# A minibinder against a bacterio-opsin activator HTH domain protein

The starting design is a three-helix, 65-residue minibinder that lays its first helix across a largely helical face of its target, a bacterio-opsin activator HTH domain protein.

Target: MTRHVSETQIRHWLDETAIRGVTAHADEDTAFNLQIELSRLPVHVIKEEEFGPVRIVGRSGFDTERTKKLLRDDQRRSELLQYVGPMLAATPGFYTFLDPAGESCQLRRAETVQVEYRLYPENASQQALMDGIMSIATSMRYVRNVVATIGAQVEPETDE

Starting binder: MKKETRKEILDKMAKAGFELMDLLGELFKYKGVLSEKKKEILKSYVNMKTFEDADEVIEKIKKII

Structure prediction before any mutation:
């Protein structure tokens, strides 16, 4: 008997206490595409194929001018990776740095880091869904905090 | 006067982040957690603004698992 996880099941499993809102996106290439709002940082729950995995996806941006300047500085970029890399590696799933075109790249050129955890039908449950959502949300919030902390250090004389 | 260095701040954030990640994973696996208490912890997590606030969430989880 083939088991799959429906959108109705996902909505039933979502814990209303942690979630401030759910927005469904119409997308011809997905069975469902849900945006989950948590503390101002969205997590996406997406299923492309009826019998395929549910993708739990989180993103954190490096798109401010302050952050772009930080990434061009070899020393600050290395420090960022030192603190961010281990957390990304410990987060369930896999991560990818994406350039402005949405293609995989090195951190130096990244506009976004994306983490994706896949929930397969045979192991899907409310606990697995919420653990995946909260783990990714925590990882992305941590990345944002690290970026802000490193970016807050002002080099006294960096120009003219 | 003394200020925390950037390294000290980052080290604290990393420690709190890893600990919270581990405890949240255990929270969702622990069968004995009452639904009401789990909801209270999730509200605290949602209201957390920075990883300096993580200690409160961490301590709440530790009390029940």
């Amino acid at each position: 008997m083939t088991r799959h996880v429906s959108e109705t099941q996902i909505r039933h499993w979502l814990d209303e206490t942690a979630i401030r809102g759910v927005t469904a996106h119409a997308d011809e290439d997905t069975a469902f595409n849900l945006q989950i709002e948590l503390s101002r940082l969205p997590v996406h729950v997406i299923k492309e194929e009826e019998f395929g995995p549910v993708r739990i996806v989180g993103r954190s941006g490096f798109d401010t001018e302050r952050t772009k300047k930080l990434l061009r500085d070899d020393q600050r970029r290395s420090e960022l990776l030192q603190y961010v890399g281990p957390m990304l590696a410990a987060t369930p799933g896999f991560y990818t740095f994406l350039d402005p075109a949405g293609e995989s790249c090195q951190l130096r050129r990244a506009e976004t880091v994306q983490v994706e955890y896949r929930l397969y039908p045979e192991n899907a449950s409310q606990q697995a869904l919420m653990d995946g959502i909260m783990s990714i949300a925590t990882s992305m919030r941590y990345v944002r905090n690290v970026v802000a902390t490193i970016g807050a250090q002002v080099e006294p004389e960096t120009d003219e | 006067m003394k200020k925390e260095t950037r390294k000290e701040i980052l080290d604290k954030m990393a420690k709190a982040g890893f600990e919270l990640m581990d405890l949240l994973g255990e929270l969702f696996k622990y069968k004995g957690v009452l639904s009401e208490k789990k909801k209270e912890i999730l509200k605290s997590y949602v209201n957390m603004k920075t990883f300096e606030d993580a200690d409160e969430v961490i301590e709440k989880i530790k009390k029940i698992i």

Along helix 1, binder L10 nestles among target Y83, V146 and I150, F18 meets target P86, M87 and A90, and M21 rests on target S135, T138 and S139. Helix 2 and the following loop bring binder Y45 and F51 against target T138 and R141. All structures and binding outcomes here are computed predictions, with no experiment behind them.

Each mutant is built on and compared with the best design so far, called the reference. Substitutions always belong to the binder.

## Around target M134 and T138

The first mutant is F28L+L42R. Binder F28 lies against target M130, D131 and M134, and L42 against target T17 and M134. Were the binder to take on both substitutions, predicted binding would hardly change, so the starting design remains the reference. L28 moves toward target P92 and Y117, while R42 keeps M134 and forms a salt bridge with target D15. These gains may offset the loss of backbone hydrogen bonds to target R141.

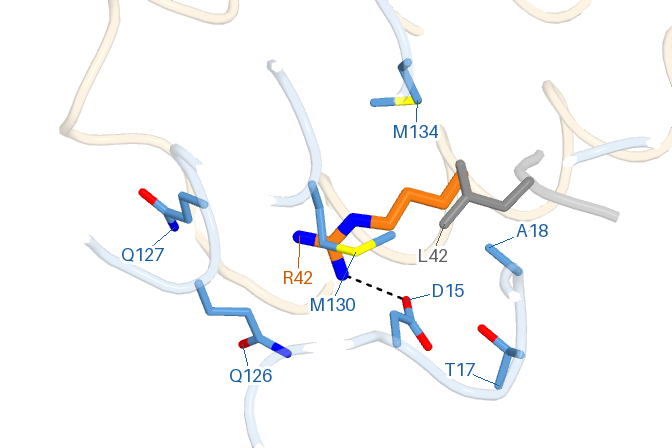
L42R near target D15, M130 and M134, with the old side chain gray, the new one orange and target residues blue. The close-ups each come from a single predicted structure, whose polar contacts are dashed; only those that persist from model to model count as bonds in the text.

A14R+L42V enlarges a helix 1 alanine that touches target Y142 and shortens the leucine beside target T17 and M134. Given this pair, modelled binding rises, and the mutant becomes the reference. R14 reaches both target Y83 and Y142, and V42 sits against target I19 and M134. Arginine's long chain and flat tip suit aromatic neighbours, though either substitution could supply the gain.

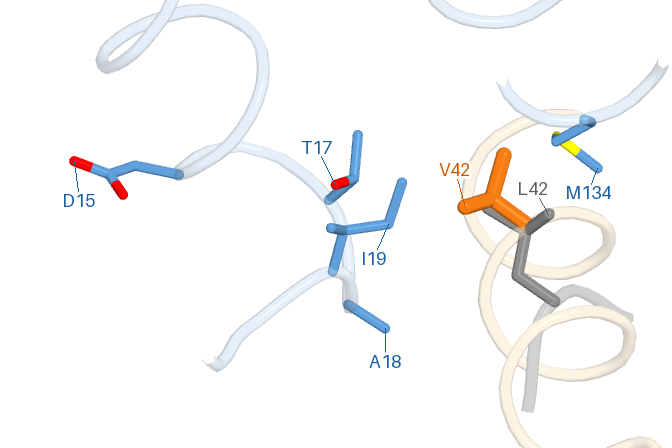
L42V with target T17, I19 and M134.

In G25S+Y45M, the glycine being replaced grazes target D131, while the tyrosine leans on target M134 and A137 and hydrogen-bonds to T138 and the M134 backbone. The mutant's predicted binding falls far short of the reference, and it is discarded. No reliable placement emerges, so its contacts cannot be read. A plausible cause is that methionine offers neither tyrosine's ring nor its hydrogen-bonding hydroxyl.

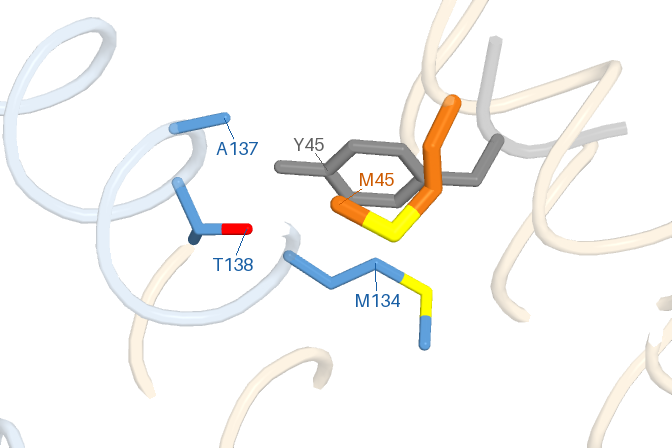
Y45M with target M134, A137 and T138.

## The flanks near target Q127 and T149

K38P+A54V replaces a helix 2 lysine that hydrogen-bonds to target Q127 and a helix 3 alanine with no lasting target contact. Predicted affinity goes down, and the reference stands. Neither new residue engages the target, and binder F28 loses target M130 and M134. Proline lacks the backbone NH that helices use for hydrogen bonding, so it may distort helix 2 as well as remove a contact.

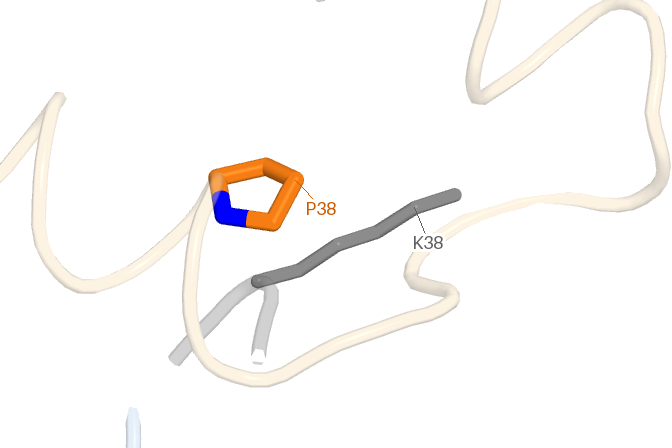
K38P, with the old binder laid onto the new pose and no target residue near enough to draw.

I9S+L20K makes two helix 1 positions polar: I9, which touches target T149, and L20, which touches target T138. Computed binding places the mutant far below the reference. S9 only brushes T149, while K20 stays against T138. Shrinking a hydrophobic contact could be costly, as could partly burying a charge with no partner, and neither is kept.

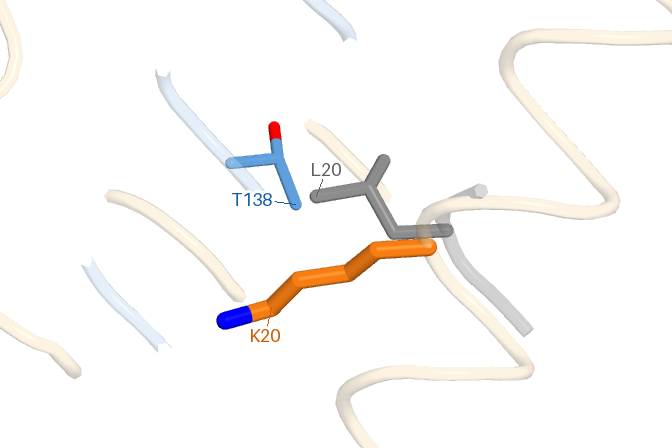
L20K beside target T138.

Next comes L24E+L34V. Binder L24 rests on target M134, and loop residue L34 fits against target Q126, Q127 and M130, with a backbone hydrogen bond to Q126. Adopting the pair would bring a large predicted loss of binding, so it is set aside. The complex has no trustworthy pose. A carboxylate beside methionine and a shorter loop side chain may each undermine the hydrophobic packing.

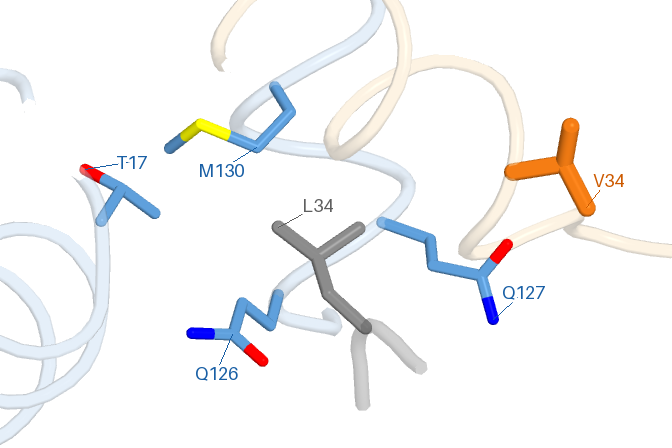
L34V laid onto the earlier design's pose, near target Q126, Q127 and M130.

## Helix 2 and the target's strand and loops

K43D+I64L reverses the charge of a lysine touching target A18 and alters a helix 3 isoleucine with no regular target partner. Expected binding stays about level, and the reference is unchanged. The binder shifts, D43 forms a salt bridge with target R20, and L64 remains unengaged. Binder I9 and L20 lose their contacts, which may cancel any benefit of the bridge.

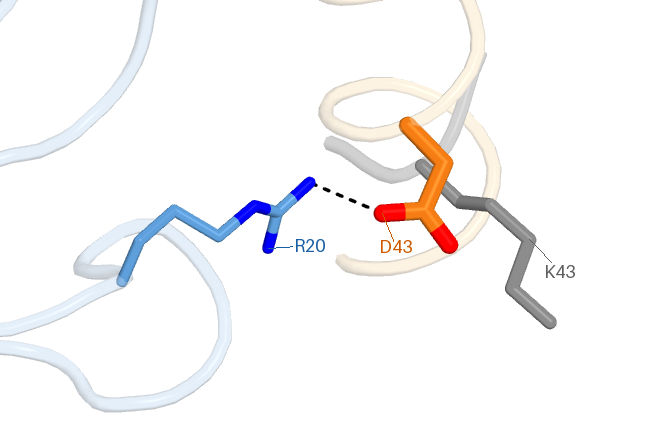
K43D near target R20, with the old binder laid onto the new pose.

K31V+V46I changes a loop lysine that hydrogen-bonds with target E122, N123 and Q127, and a valine that touches target I19 and bonds through its backbone to target S39. This mutant is predicted to underperform the reference and is dropped. I46 keeps a backbone bond to S39 and meets target L38, but V31 merely skims Q127. The loop's missing hydrogen bonds are a likely cost, although a contribution from I46 cannot be excluded.

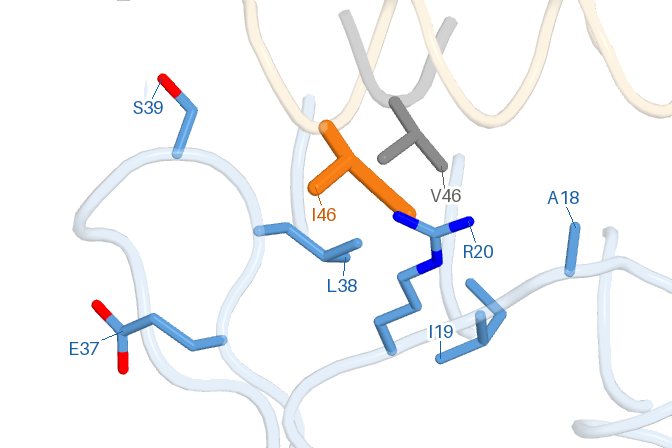
V46I among target I19, L38 and S39.

## Along helix 1

In M21I+K38E, the original methionine spans target M87, T91, S135, T138 and S139, and the lysine hydrogen-bonds to target Q127. Predicted affinity goes down sharply, so the reference stays. I21 retains only S135 and T138, and E38 finds no stable partner. Isoleucine's shorter reach and the loss of the lysine are both candidate explanations, which this pair cannot separate.

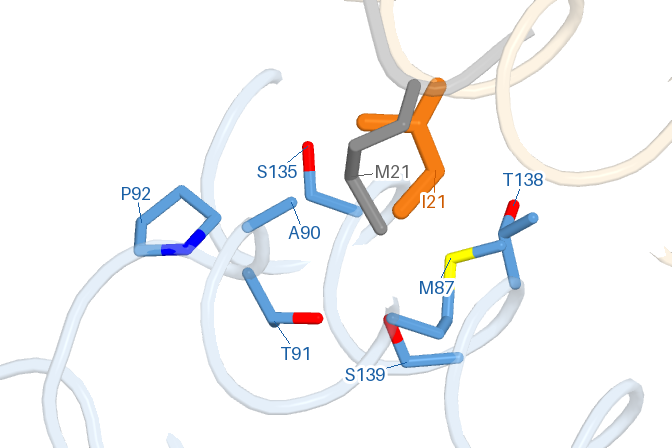
M21I with target M87, T91, S135, T138 and S139.

R6L+K7R acts near the start of helix 1. Binder R6 touches target T149 and forms a salt bridge with target E79, but lies near the target's like-charged R76; binder K7 grazes target Y83. The prediction puts this mutant roughly level with the reference, and it is not adopted. L6 lies against target T149, I150 and Q153, while R7 still only grazes Y83. Hydrophobic contact seems a fair trade for mixed electrostatics.

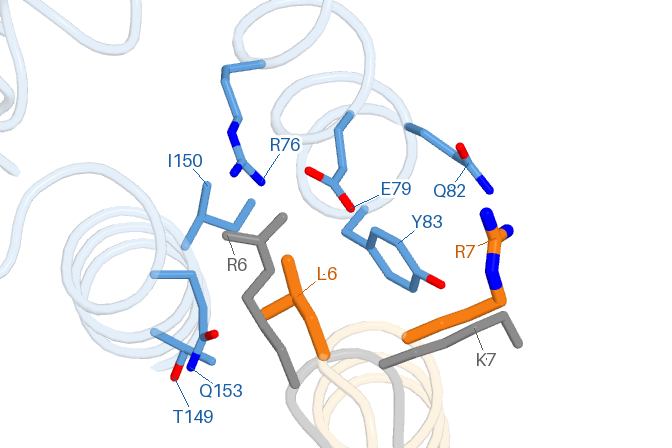
R6L+K7R near target R76, E79, Y83, T149 and I150.

G17A+K43D adds a methyl group to a glycine that scarcely reaches target M87 and T138, and again replaces the lysine beside target A18. Were the binder to take on these substitutions, the result would be a predicted improvement, and both enter the reference. A17 touches target Y142, while D43 has no persistent contact this time. Since K43D gave no gain alongside I64L, alanine is the likelier contributor, perhaps filling a small gap and steadying the helix.

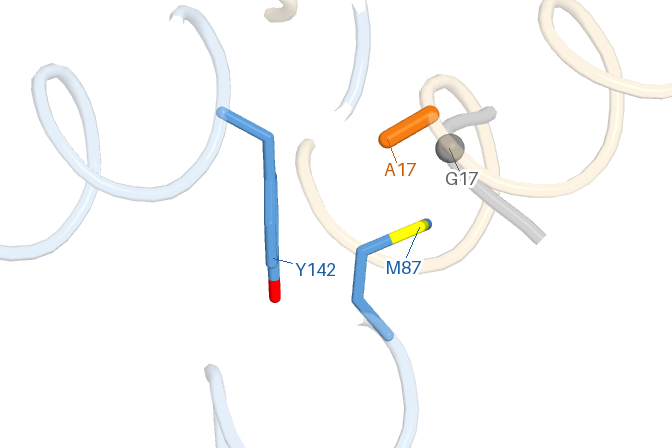
G17A with target M87 and Y142.

M21I+K38P is built on this new reference, where M21 contacts target M87, S135, T138 and S139, and K38 touches target T17 and forms a salt bridge with target D15. Modelled binding drops steeply, and the pair is rejected. I21 gives up S139, and P38 holds neither of the lysine's partners. All three mutants that replace K38 have fared worse, which suggests that the lysine matters.

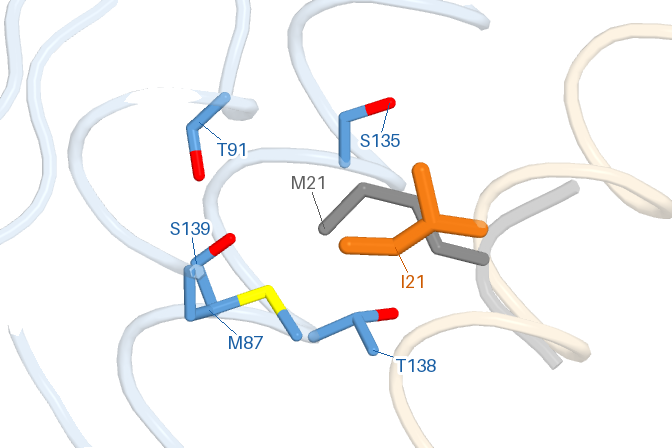
M21I near target M87, S135, T138 and S139.

M21I+G25S replaces the same methionine, along with the glycine at the edge of target D131. This mutant's computed binding parallels the reference, which is retained. I21 touches just target M87 and T138, and S25 hydrogen-bonds to D131. Both substitutions appear tolerable here, pointing toward the changes at K38 and Y45 as causes of the earlier large losses. The new hydrogen bond could, however, be masking a cost of I21.

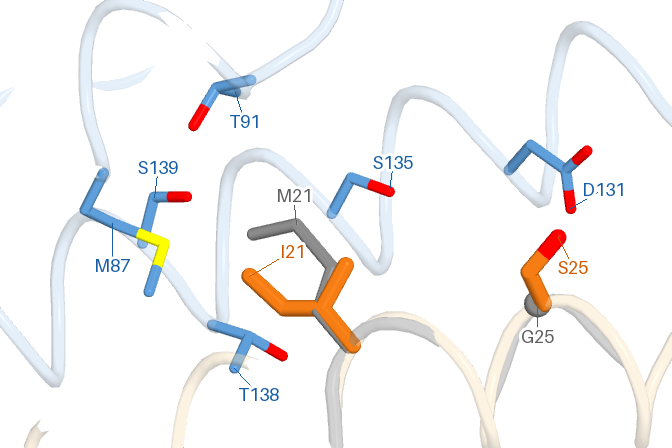
M21I+G25S with target M87, D131 and T138.

## The patches at target M130 and Y142

F28T+V46A shrinks two side chains: F28, now against target D15, A18, M130 and M134, and V46, now against target R20. Predicted affinity stays about the same, as does the reference. T28 keeps M130 and hydrogen-bonds to target Q127, while A46 touches target R20 and S39. The polar contact may compensate for the missing ring.

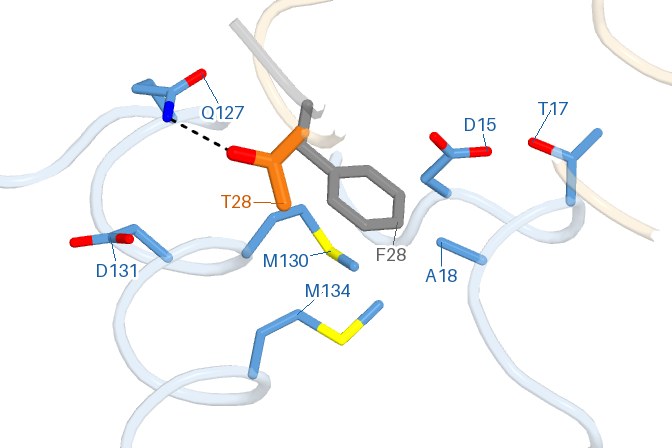
F28T among target D15, A18, Q127, M130 and M134.

R14F+V42A revisits the arginine lying against target Y83 and Y142 and the valine touching target A18. The calculation places its binding far below that of the reference, and neither substitution is kept. F14 holds both tyrosines and adds target P86, so its contacts do not explain the loss. A42 only brushes target I19, and binder K38 loses its salt bridge to target D15, suggesting that helix 2 is less well seated.

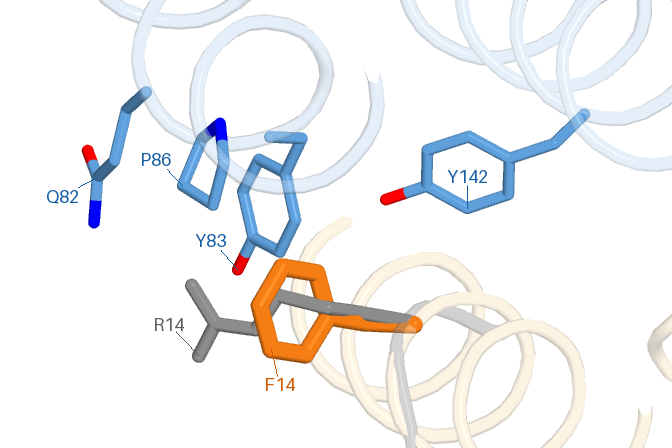
R14F with target Y83, P86 and Y142.

A17P+F28M replaces the alanine on target Y142 and the phenylalanine on target D15, A18, M130 and M134. Taking on this pair would weaken predicted binding, so the reference holds. P17 touches target M87 and Y142, and M28 keeps all of the ring's partners except D15. However, binder M13, R14 and M21 each lose a contact, as might happen if proline bends helix 1.

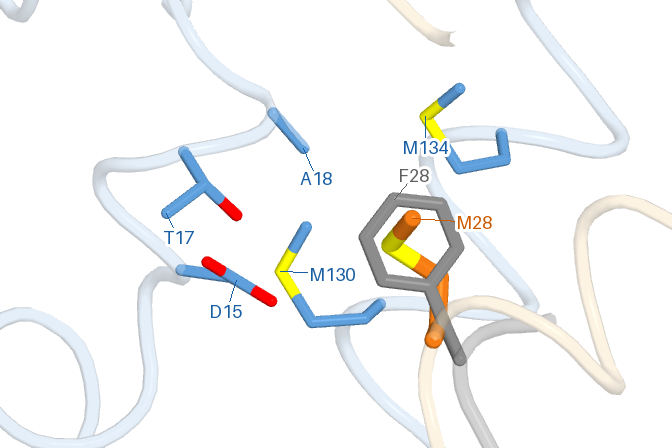
F28M near target D15, A18, M130 and M134.

## The whole interface

The best design is A14R+G17A+L42V+K43D. Its predicted binding is far better than that of the starting design, and its interface is modelled with confidence.

Final binder: MKKETRKEILDKMRKAAFELMDLLGELFKYKGVLSEKKKEIVDSYVNMKTFEDADEVIEKIKKII

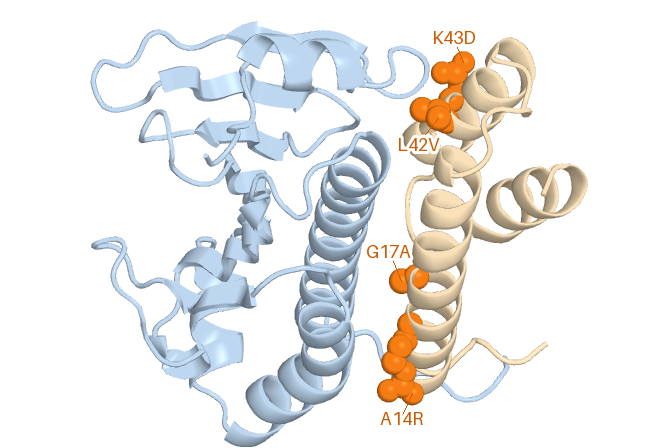
The final complex, with the target pale blue, the binder pale orange and side chains that differ from the start as orange spheres.

The predictions favor an unbroken helix 1 with hydrophobic residues at binder positions 10, 13, 18, 21 and 24, covering the target from Y83 and V146 to M134. Beside target Y142, they favor alanine at 17 and arginine at 14, the latter together with valine at 42. Binder Y45 and F51 supply aromatic packing and hydrogen bonds around target T138 and R141, and K38 offers a positive charge to target D15. The roles of binder L10, M13, F18 and F51 rest on contacts alone, since none is substituted.

Binder positions 6, 28 and 43 accept quite different side chains. Because substitutions come in pairs, individual blame is uncertain, but the predictions disfavor proline in the contacting helices, polar or charged replacements at 9, 20 and 24, trimming L34 or V42, and giving up K31, K38 or Y45.